# Designing an antibody Fv against an MqsA family antitoxin

The binder covers a mixed surface on a bacterial type II toxin-antitoxin system MqsA family antitoxin: cysteine-bearing loops, an acidic strand with an aromatic side chain, and the edge of a helix.

Target sequence: MTCGICGETTTDGHVTVTLERGRTVAVFRGVPAQVCPQCGEEWVDGEDAKRLDAALAKLVEAGVQVDVRDYAAAA

Starting Fv: VH: EVQLVESGGGLVKPGGSLKLSCAASGFTFSDSAMSWVRQSPEKRLEWVATITSKKGSTYYPDSVKGRFTISRDNAKNTLYLQMSSLRSDDTAIYYCTRLITQLRYFAYWGQGTILTVSS VL: DIVVTQSPKFMSTSAGDRVSITCKARQDIEDNLNWYQQKPGQSPKLLIYRASNRHTGVPDRFTGSGSGTDFTLTISSVQSEDVADYFCQQFYPPPATFGAGTKLELK

Co-folded model of the target and the binder:
């Protein structure tokens, strides 16, 4: 893809995504992402973004304060 | 809880300079891309600066390029916007925002600080 | 720059009504469209990201839909606390751009 910040062509990678909402901190390891070699920003595809959002919403609903997991391990 | 608190706004004459600050807490500041977004008196929202987390690269629209400089101090959890050659159409509320590039949105916005550029 | 055009500019409605606000992009932006709410005297708050995902704490009456060029924010039963300005925002491709806003008031 083209980086949404600097316009450079991205490369395939796997990244850690840390999301915070209210009192909840969720860390997802091994998320597929496009990585910009110029500015270093990471870009998650729409399908993975939906899965991450759904997982975070459940953690917030359950009152979880901190959760760390491997994203791809659930496949 | 995430908090962003802007300060440093005021009244400035055209051609003047001003530096805005944004104090951040409740998240790992050094891992976050940060932006400034301004809102005109007509309530039009405009992105004006981004600084990336990984390499500290900076980006600006043509409307402010060469006049505004975004910077960060990760040790102090503080974002800055240095503004120079100010014009009346720079009059706005300036918001500090946390940019969630991975998920593609501006998640958290401060309360804003007001810049008025007037003769 | 990708212009996003928001309509209507102003909406006066009654509590309990169903309302819709539209946002049109000049070109296909896939799902890269966000919605923000700004209540009087407050800063913008994220409602919907990537066209249809509610941000945490956003009531179920707020629904985002659409993809490509045509996007809609729907409030299924307007409450008094929903009096606000609403903005759509295109995030990709760069640079990020905002709609001109829709002011929602109650009769």
């Amino acid at each position: 893809m083209t980086c949404g910040i600097c316009g450079e062509t991205t490369t395939d990678g796997h990244v850690t995504v840390t999301l915070e909402r209210g009192r909840t901190v969720a860390v997802f390891r091994g998320v597929p992402a496009q990585v910009c070699p110029q500015c270093g920003e990471e870009w998650v595809d729409g399908e993975d973004a939906k899965r991450l959002d759904a997982a975070l919403a459940k953690l917030v609903e359950a009152g979880v304060q901190v959760d760390v997991r491997d994203y791809a391990a659930a496949a | 809880e995430v908090q962003l608190v802007e300060s440093g706004g005021g009244l400035v004459k055209p051609g003047g300079s001003l530096k805005l600050s944004c104090a951040a807490s409740g998240f790992t500041f050094s891992d976050s891309a940060m932006s400034w977004v301004r809102q005109s008196p007509e309530k039009r929202l405009e992105w004006v600066a981004t600084i990336t987390s990984k390499k500290g690269s900076t980006y600006y629209p043509d409307s402010v390029k060469g006049r505004f400089t975004i910077s960060r101090d990760n040790a102090k959890n503080t974002l800055y916007l240095q503004m120079s050659s100010l014009r009346s159409d720079d009059t706005a509320i300036y918001y500090c925002t946390r940019l969630i590039t991975q998920l593609r949105y501006f998640a958290y916005w401060g309360q804003g600080t007001i810049l008025t550029v007037s003769s | 720059d990708i212009v996003v055009t928001q309509s209507p500019k102003f909406m006066s409605t009654s509590a309990g009504d169903r309302v819709s606000i539209t946002c049109k992009a000049r070109q296909d932006i896939e799902d890269n469209l966000n919605w923000y709410q700004q209540k009087p005297g407050q800063s913008p708050k994220l409602l919907i990201y990537r066209a249809s995902n509610r941000h945490t704490g956003v009531p179920d009456r707020f629904t985002g839909s659409g993809s490509g060029t045509d996007f809609t924010l729907t409030i299924s039963s307007v409450q008094s606390e929903d009096v606000a300005d609403y903005f759509c925002q295109q995030f990709y491709p760069p640079p990020a751009t905002f709609g001109a806003g829709t002011k929602l008031e109650l009769k």

All structures and outcomes here are predictions, and none has been measured. HC and LC mark the binder's heavy and light chains, each numbered sequentially, and residues without either prefix belong to the target. Each candidate is built on the best design so far and compared with it.

## HC Leu103Ala

Is the HC Leu103Ala candidate a better binder than the starting design? No, it is predicted to be poorer. In CDR-H3, the leucine rests against the target's helical Ala49. Alanine probably leaves that nonpolar contact unfilled, though its placement is too uncertain to say.

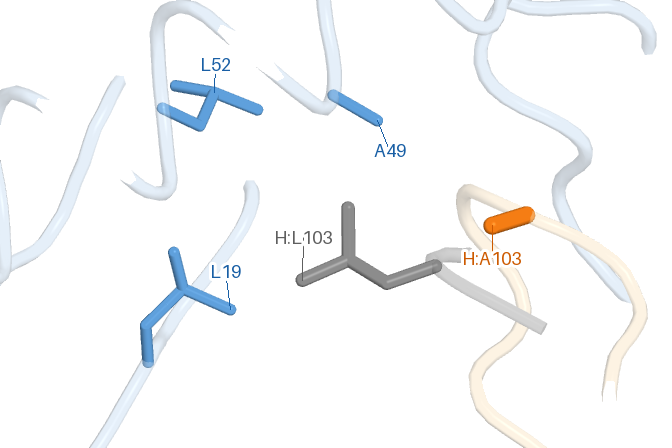
HC Leu103Ala near target Leu19, Ala49 and Leu52, with the old side chain gray, the new one orange and target residues blue. Dashes in these pictures mark polar contacts in a single prediction; only those that persist from model to model count as bonds in the text.

## HC Gly26Ala and Thr101Ala

Do HC Gly26Ala and Thr101Ala make binding tighter or looser? Looser, in the prediction. HC Thr101 in CDR-H3 touches Ile5, Glu41 and Trp43 and hydrogen-bonds to Glu41, whereas alanine keeps only Trp43. HC position 26 has no lasting contact either way, so the missing hydroxyl is a plausible, though untested, cause.

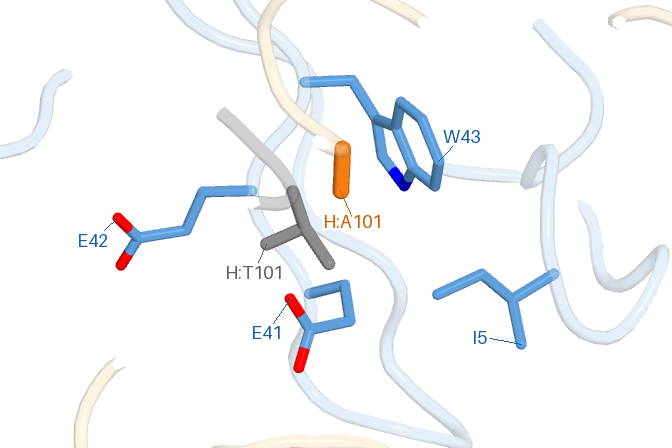
HC Thr101Ala with target Ile5, Glu41, Glu42 and Trp43.

## HC Arg104Asn and LC Pro94Gln

Which way do HC Arg104Asn and LC Pro94Gln push binding? Downward, by the model's estimate. The shorter asparagine stays against Trp43 but loses arginine's hydrogen bond to the Val44 backbone. In CDR-L3, glutamine trades proline's Gly4 contact for hydrogen bonds to the Ile5 and Cys6 backbone, apparently too little compensation.

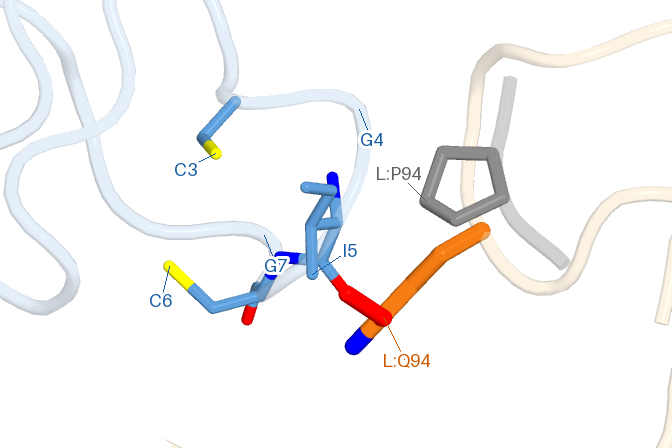
LC Pro94Gln beside the target loop from Cys3 to Gly7.

## HC Lys55Leu, HC Arg98Asn and LC Phe91Met

If built, would a candidate with HC Lys55Leu, HC Arg98Asn and LC Phe91Met beat the best design so far? Probably not; it is expected to fall short. Leucine retains Cys39 but cannot replace the CDR-H2 lysine's hydrogen bonds to the Pro37 and Gln38 backbone. Methionine gives up phenylalanine's contact with Trp43, while neither residue at HC position 98 holds the target here.

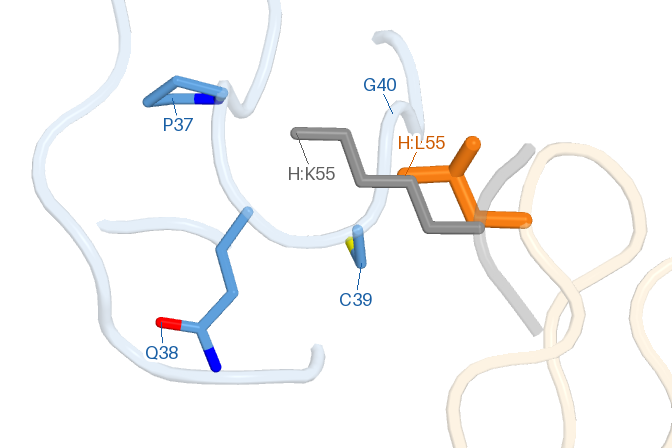
HC Lys55Leu beside target Pro37, Gln38, Cys39 and Gly40.

## HC Ser53Asn, HC Gln102Ser and LC Tyr92Phe

What happens to binding with HC Ser53Asn, HC Gln102Ser and LC Tyr92Phe? It is predicted to drop. HC Gln102 lies against Val17 and pairs backbone to backbone with Glu42 and Val44; serine merely touches Val44. Asparagine loses the side-chain bond to Glu41, and phenylalanine lacks the hydroxyl for bonding to Thr2. Any of these losses could contribute.

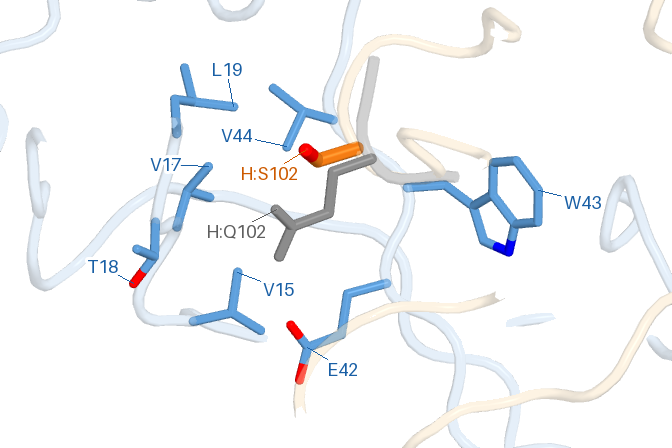
HC Gln102Ser with target Val17, Glu42, Trp43 and Val44.

## LC His55Phe, Phe91Leu and Tyr92Met

Do LC His55Phe, Phe91Leu and Tyr92Met make a better binder? Yes, a better one is predicted. In CDR-L2, phenylalanine settles against Arg21, which histidine only grazed. Leucine preserves the Trp43 contact. Flexible methionine forfeits the Thr2 bond but adds Cys3 and Trp43 to Met1 and Gly4. Closer nonpolar fit may explain the gain, though no swap earns individual credit. All three are carried forward.

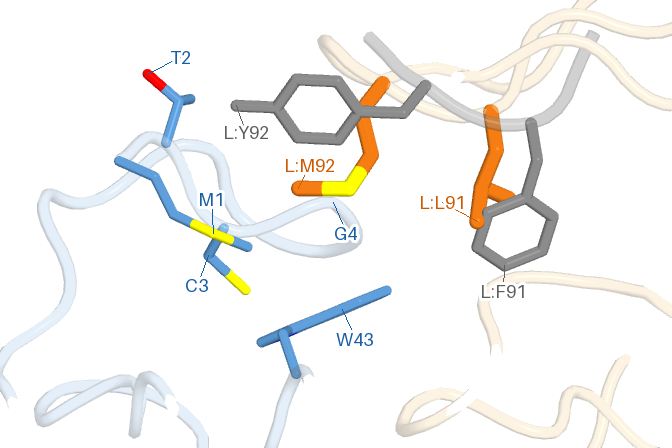
LC Tyr92Met and Phe91Leu with target Met1, Cys3, Gly4 and Trp43.

## HC Gln102Thr, HC Arg104Tyr and LC Pro94Met

Is the grip tighter or looser with HC Gln102Thr, HC Arg104Tyr and LC Pro94Met? The computed grip is looser. Threonine keeps Val17 and Val44 but, like serine, loses the backbone pairing, which suggests that glutamine helps hold the loop in register. Tyrosine preserves the Val44 bond but drops Met1, and methionine drops Gly7.

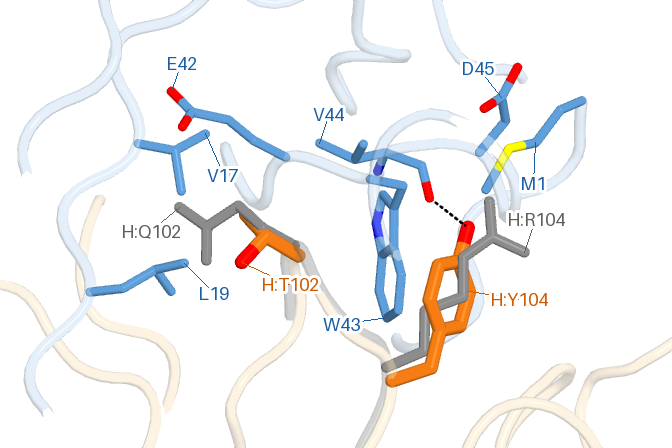
HC Gln102Thr and Arg104Tyr with target Met1, Val17, Glu42, Trp43 and Val44.

## HC Tyr105Gln

In which direction does HC Tyr105Gln move binding? Hardly at all, the model suggests. Tyrosine's hydrogen bond to Arg21 disappears and glutamine finds no partner, so that bond seems dispensable, or offset by a new one from HC Thr28 to Glu20. Tyrosine stays.

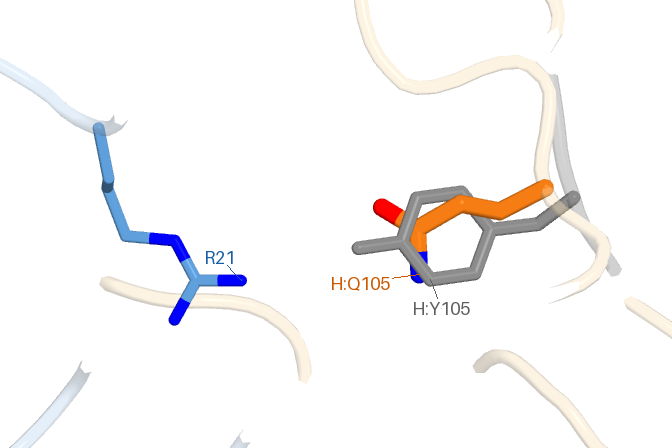
HC Tyr105Gln near target Arg21.

## LC Leu91Val

Would LC Leu91Val outdo the best design so far? Probably not; weaker binding is expected. The shorter valine loses Trp43 and only skims Gly4. Since methionine also misses the ring, while leucine and phenylalanine meet it, shape probably matters as well as reach.

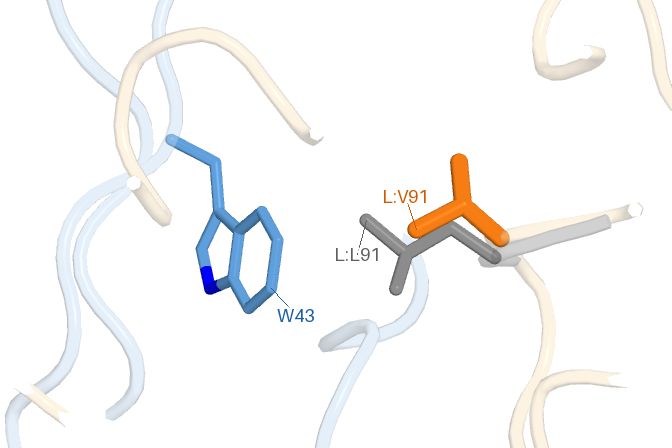
LC Leu91Val near target Trp43.

## HC Thr52Ile, LC Leu91Met and LC Pro94Ser

What becomes of binding with HC Thr52Ile, LC Leu91Met and LC Pro94Ser? It is predicted to fall sharply. Isoleucine keeps Cys39 and Glu41 but loses Ile5, and neighbouring HC Ser53 loses its bonds to Glu41. Methionine again misses Trp43, and serine scarcely meets the loop that proline covered. Several footholds weaken together, which may explain the size of the fall.

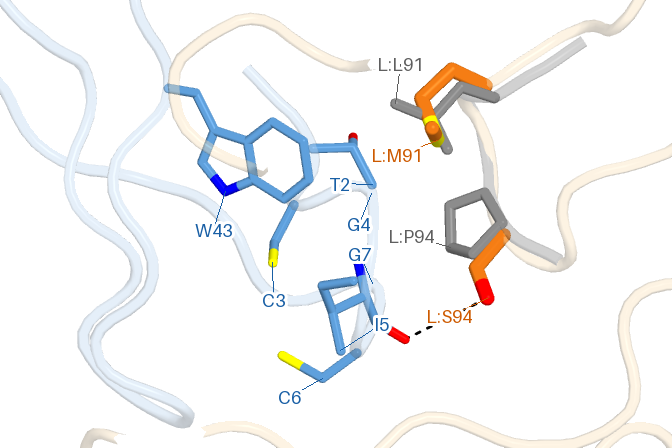
LC Pro94Ser and Leu91Met with target Gly4, Ile5, Gly7 and Trp43.

## HC Ala33Leu, LC Met92Tyr and LC Pro94Met

Is the candidate with HC Ala33Leu, LC Met92Tyr and LC Pro94Met a better binder? No, it is modelled as poorer. The CDR-H1 leucine reaches Ile5 and Glu41, but HC Thr50 and Thr52 lose Ile5, perhaps through crowding. Tyrosine regains the Thr2 bond and loses Cys3, while methionine gains a backbone bond to Gly4 and loses Gly7. New hydrogen bonds do not guarantee improvement.

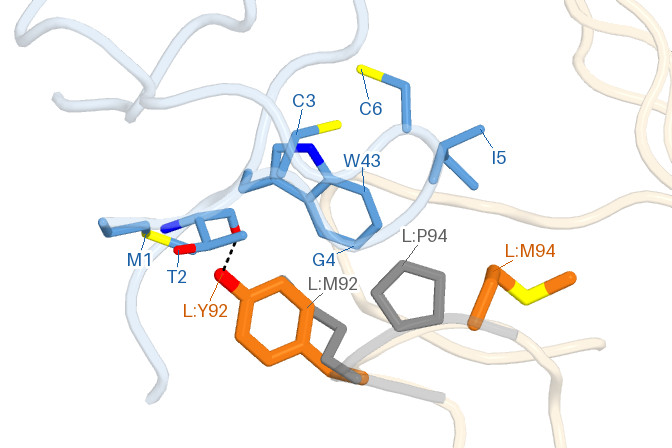
LC Met92Tyr and Pro94Met with target Met1 through Cys6 and Trp43.

## HC Arg98Gly, HC Thr101Arg and LC Arg54Lys

Do HC Arg98Gly, HC Thr101Arg and LC Arg54Lys tighten or loosen binding? They are predicted to loosen it. HC Arg98 now forms a salt bridge with Glu20, which glycine removes. The incoming arginine keeps Glu42 and Trp43 but, despite its charge, loses threonine's bond to Glu41. The LC swap gives up only a faint touch on Asp53.

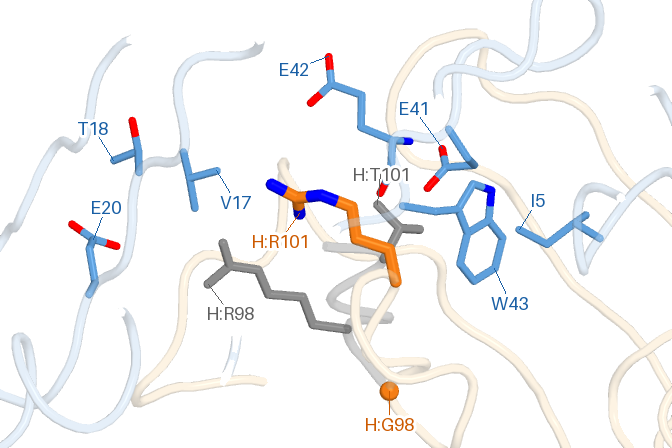
HC Thr101Arg and Arg98Gly with target Glu20, Glu41, Glu42 and Trp43.

## HC Tyr108Asn and LC Tyr49His

Where do HC Tyr108Asn and LC Tyr49His send binding? Upward, according to the model. The framework histidine touches and hydrogen-bonds to Asp53 as tyrosine did. Asparagine gives up a bond to the Glu20 backbone and HC Arg98 loses its salt bridge, while HC Thr28 gains bonds to Glu20. This rearrangement may help, but the contacts offer no clear explanation. Both swaps are kept.

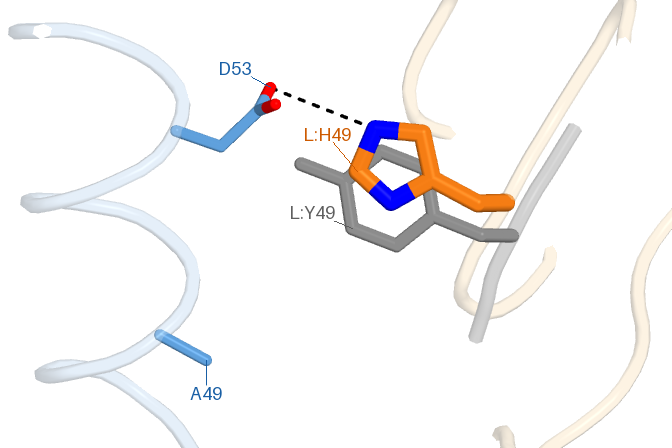
LC Tyr49His with target Ala49 and Asp53.

## HC Asp31Thr

Would HC Asp31Thr beat the best design so far? Probably not; the two are predicted to be about even. Neither residue at this CDR-H1 position holds the target, and some CDR-H2 bonds to Glu41 lapse without evident cost. Aspartate remains.

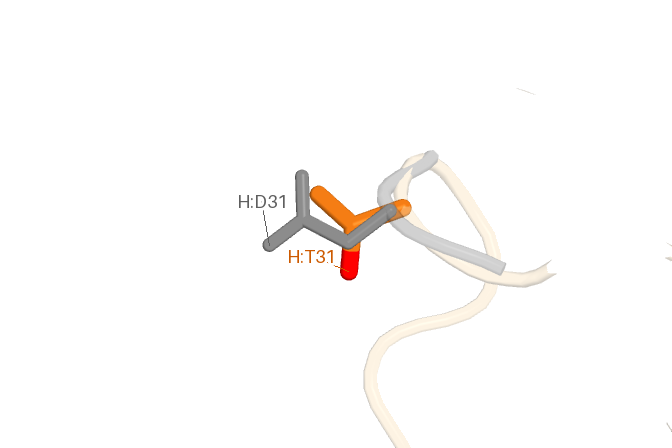
HC Asp31Thr, with no target residue close enough to draw.

## HC Arg98Tyr

What does HC Arg98Tyr do to binding? The prediction is a steep decline. Arginine hydrogen-bonds to the Glu20 backbone, and tyrosine makes no lasting contact. Arginine may also support the base of CDR-H3, which would fit the poorer candidates carrying asparagine or glycine here.

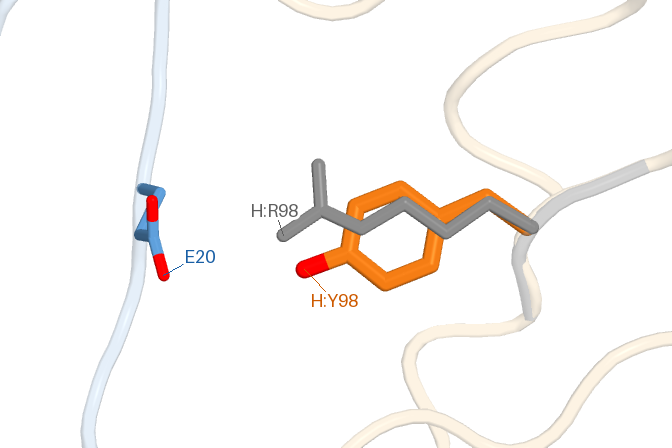
HC Arg98Tyr near target Glu20.

## HC Ile100Val

Does HC Ile100Val give a better binder? Yes, the prediction favors it. Both residues only brush Leu19, so the contacts do not explain the gain. The smaller side chain might let CDR-H3 sit more comfortably. Valine is kept.

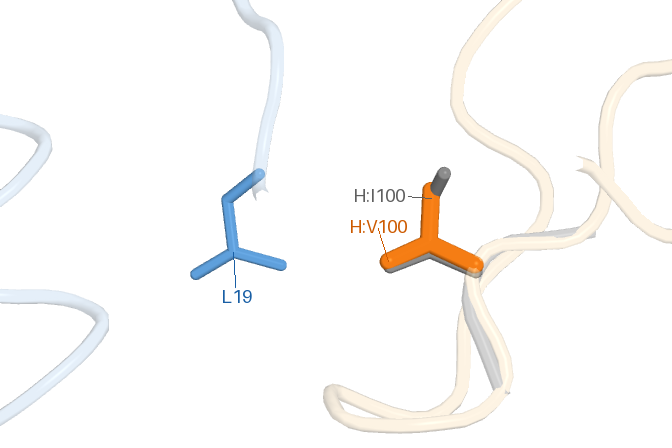
HC Ile100Val near target Leu19.

## What does this target want from a binder?

The best design overall carries HC Ile100Val and Tyr108Asn with LC Tyr49His, His55Phe, Phe91Leu and Tyr92Met. It is predicted to bind far better than the start, with a confidently modelled interface.

Final Fv: VH: EVQLVESGGGLVKPGGSLKLSCAASGFTFSDSAMSWVRQSPEKRLEWVATITSKKGSTYYPDSVKGRFTISRDNAKNTLYLQMSSLRSDDTAIYYCTRLVTQLRYFANWGQGTILTVSS VL: DIVVTQSPKFMSTSAGDRVSITCKARQDIEDNLNWYQQKPGQSPKLLIHRASNRFTGVPDRFTGSGSGTDFTLTISSVQSEDVADYFCQQLMPPPATFGAGTKLELK

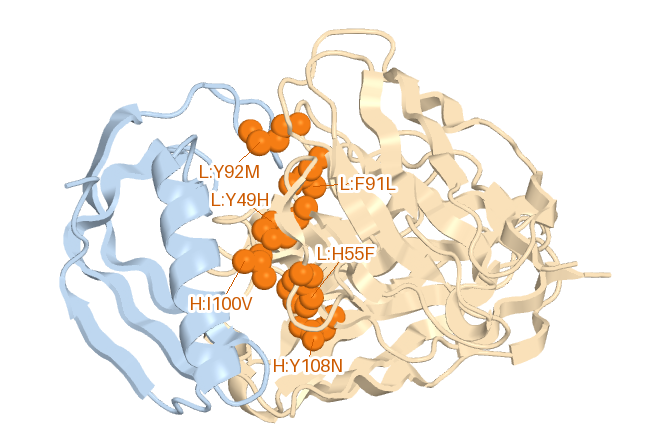
The final complex, with the target pale blue, the binder pale orange and changed side chains as orange spheres.

The predictions favor polar partners along the target's acidic strand: HC Ser53 and Thr101 for Glu41, HC Lys54 for Glu42, and HC Gln102 for backbone pairing. Long, basic side chains suit HC Arg98 at Glu20, HC Arg104 at Val44 and Asp45, and HC Lys55 at Pro37 and Gln38. LC His49 supplies a hydrogen bond to Asp53.

Around these, they favor well-fitted nonpolar side chains: LC Leu91 and Met92 at Trp43, LC Pro94 at Gly4 and Ile5, LC Phe55 at Arg21, HC Leu103 at Ala49, and compact HC Val100 near Leu19.

Single swaps argue most directly against tyrosine at HC position 98 and against shortening HC Leu103 or LC Leu91. Combined swaps suggest also avoiding extra bulk near Ile5 and replacements for HC Thr101, HC Gln102 or LC Pro94.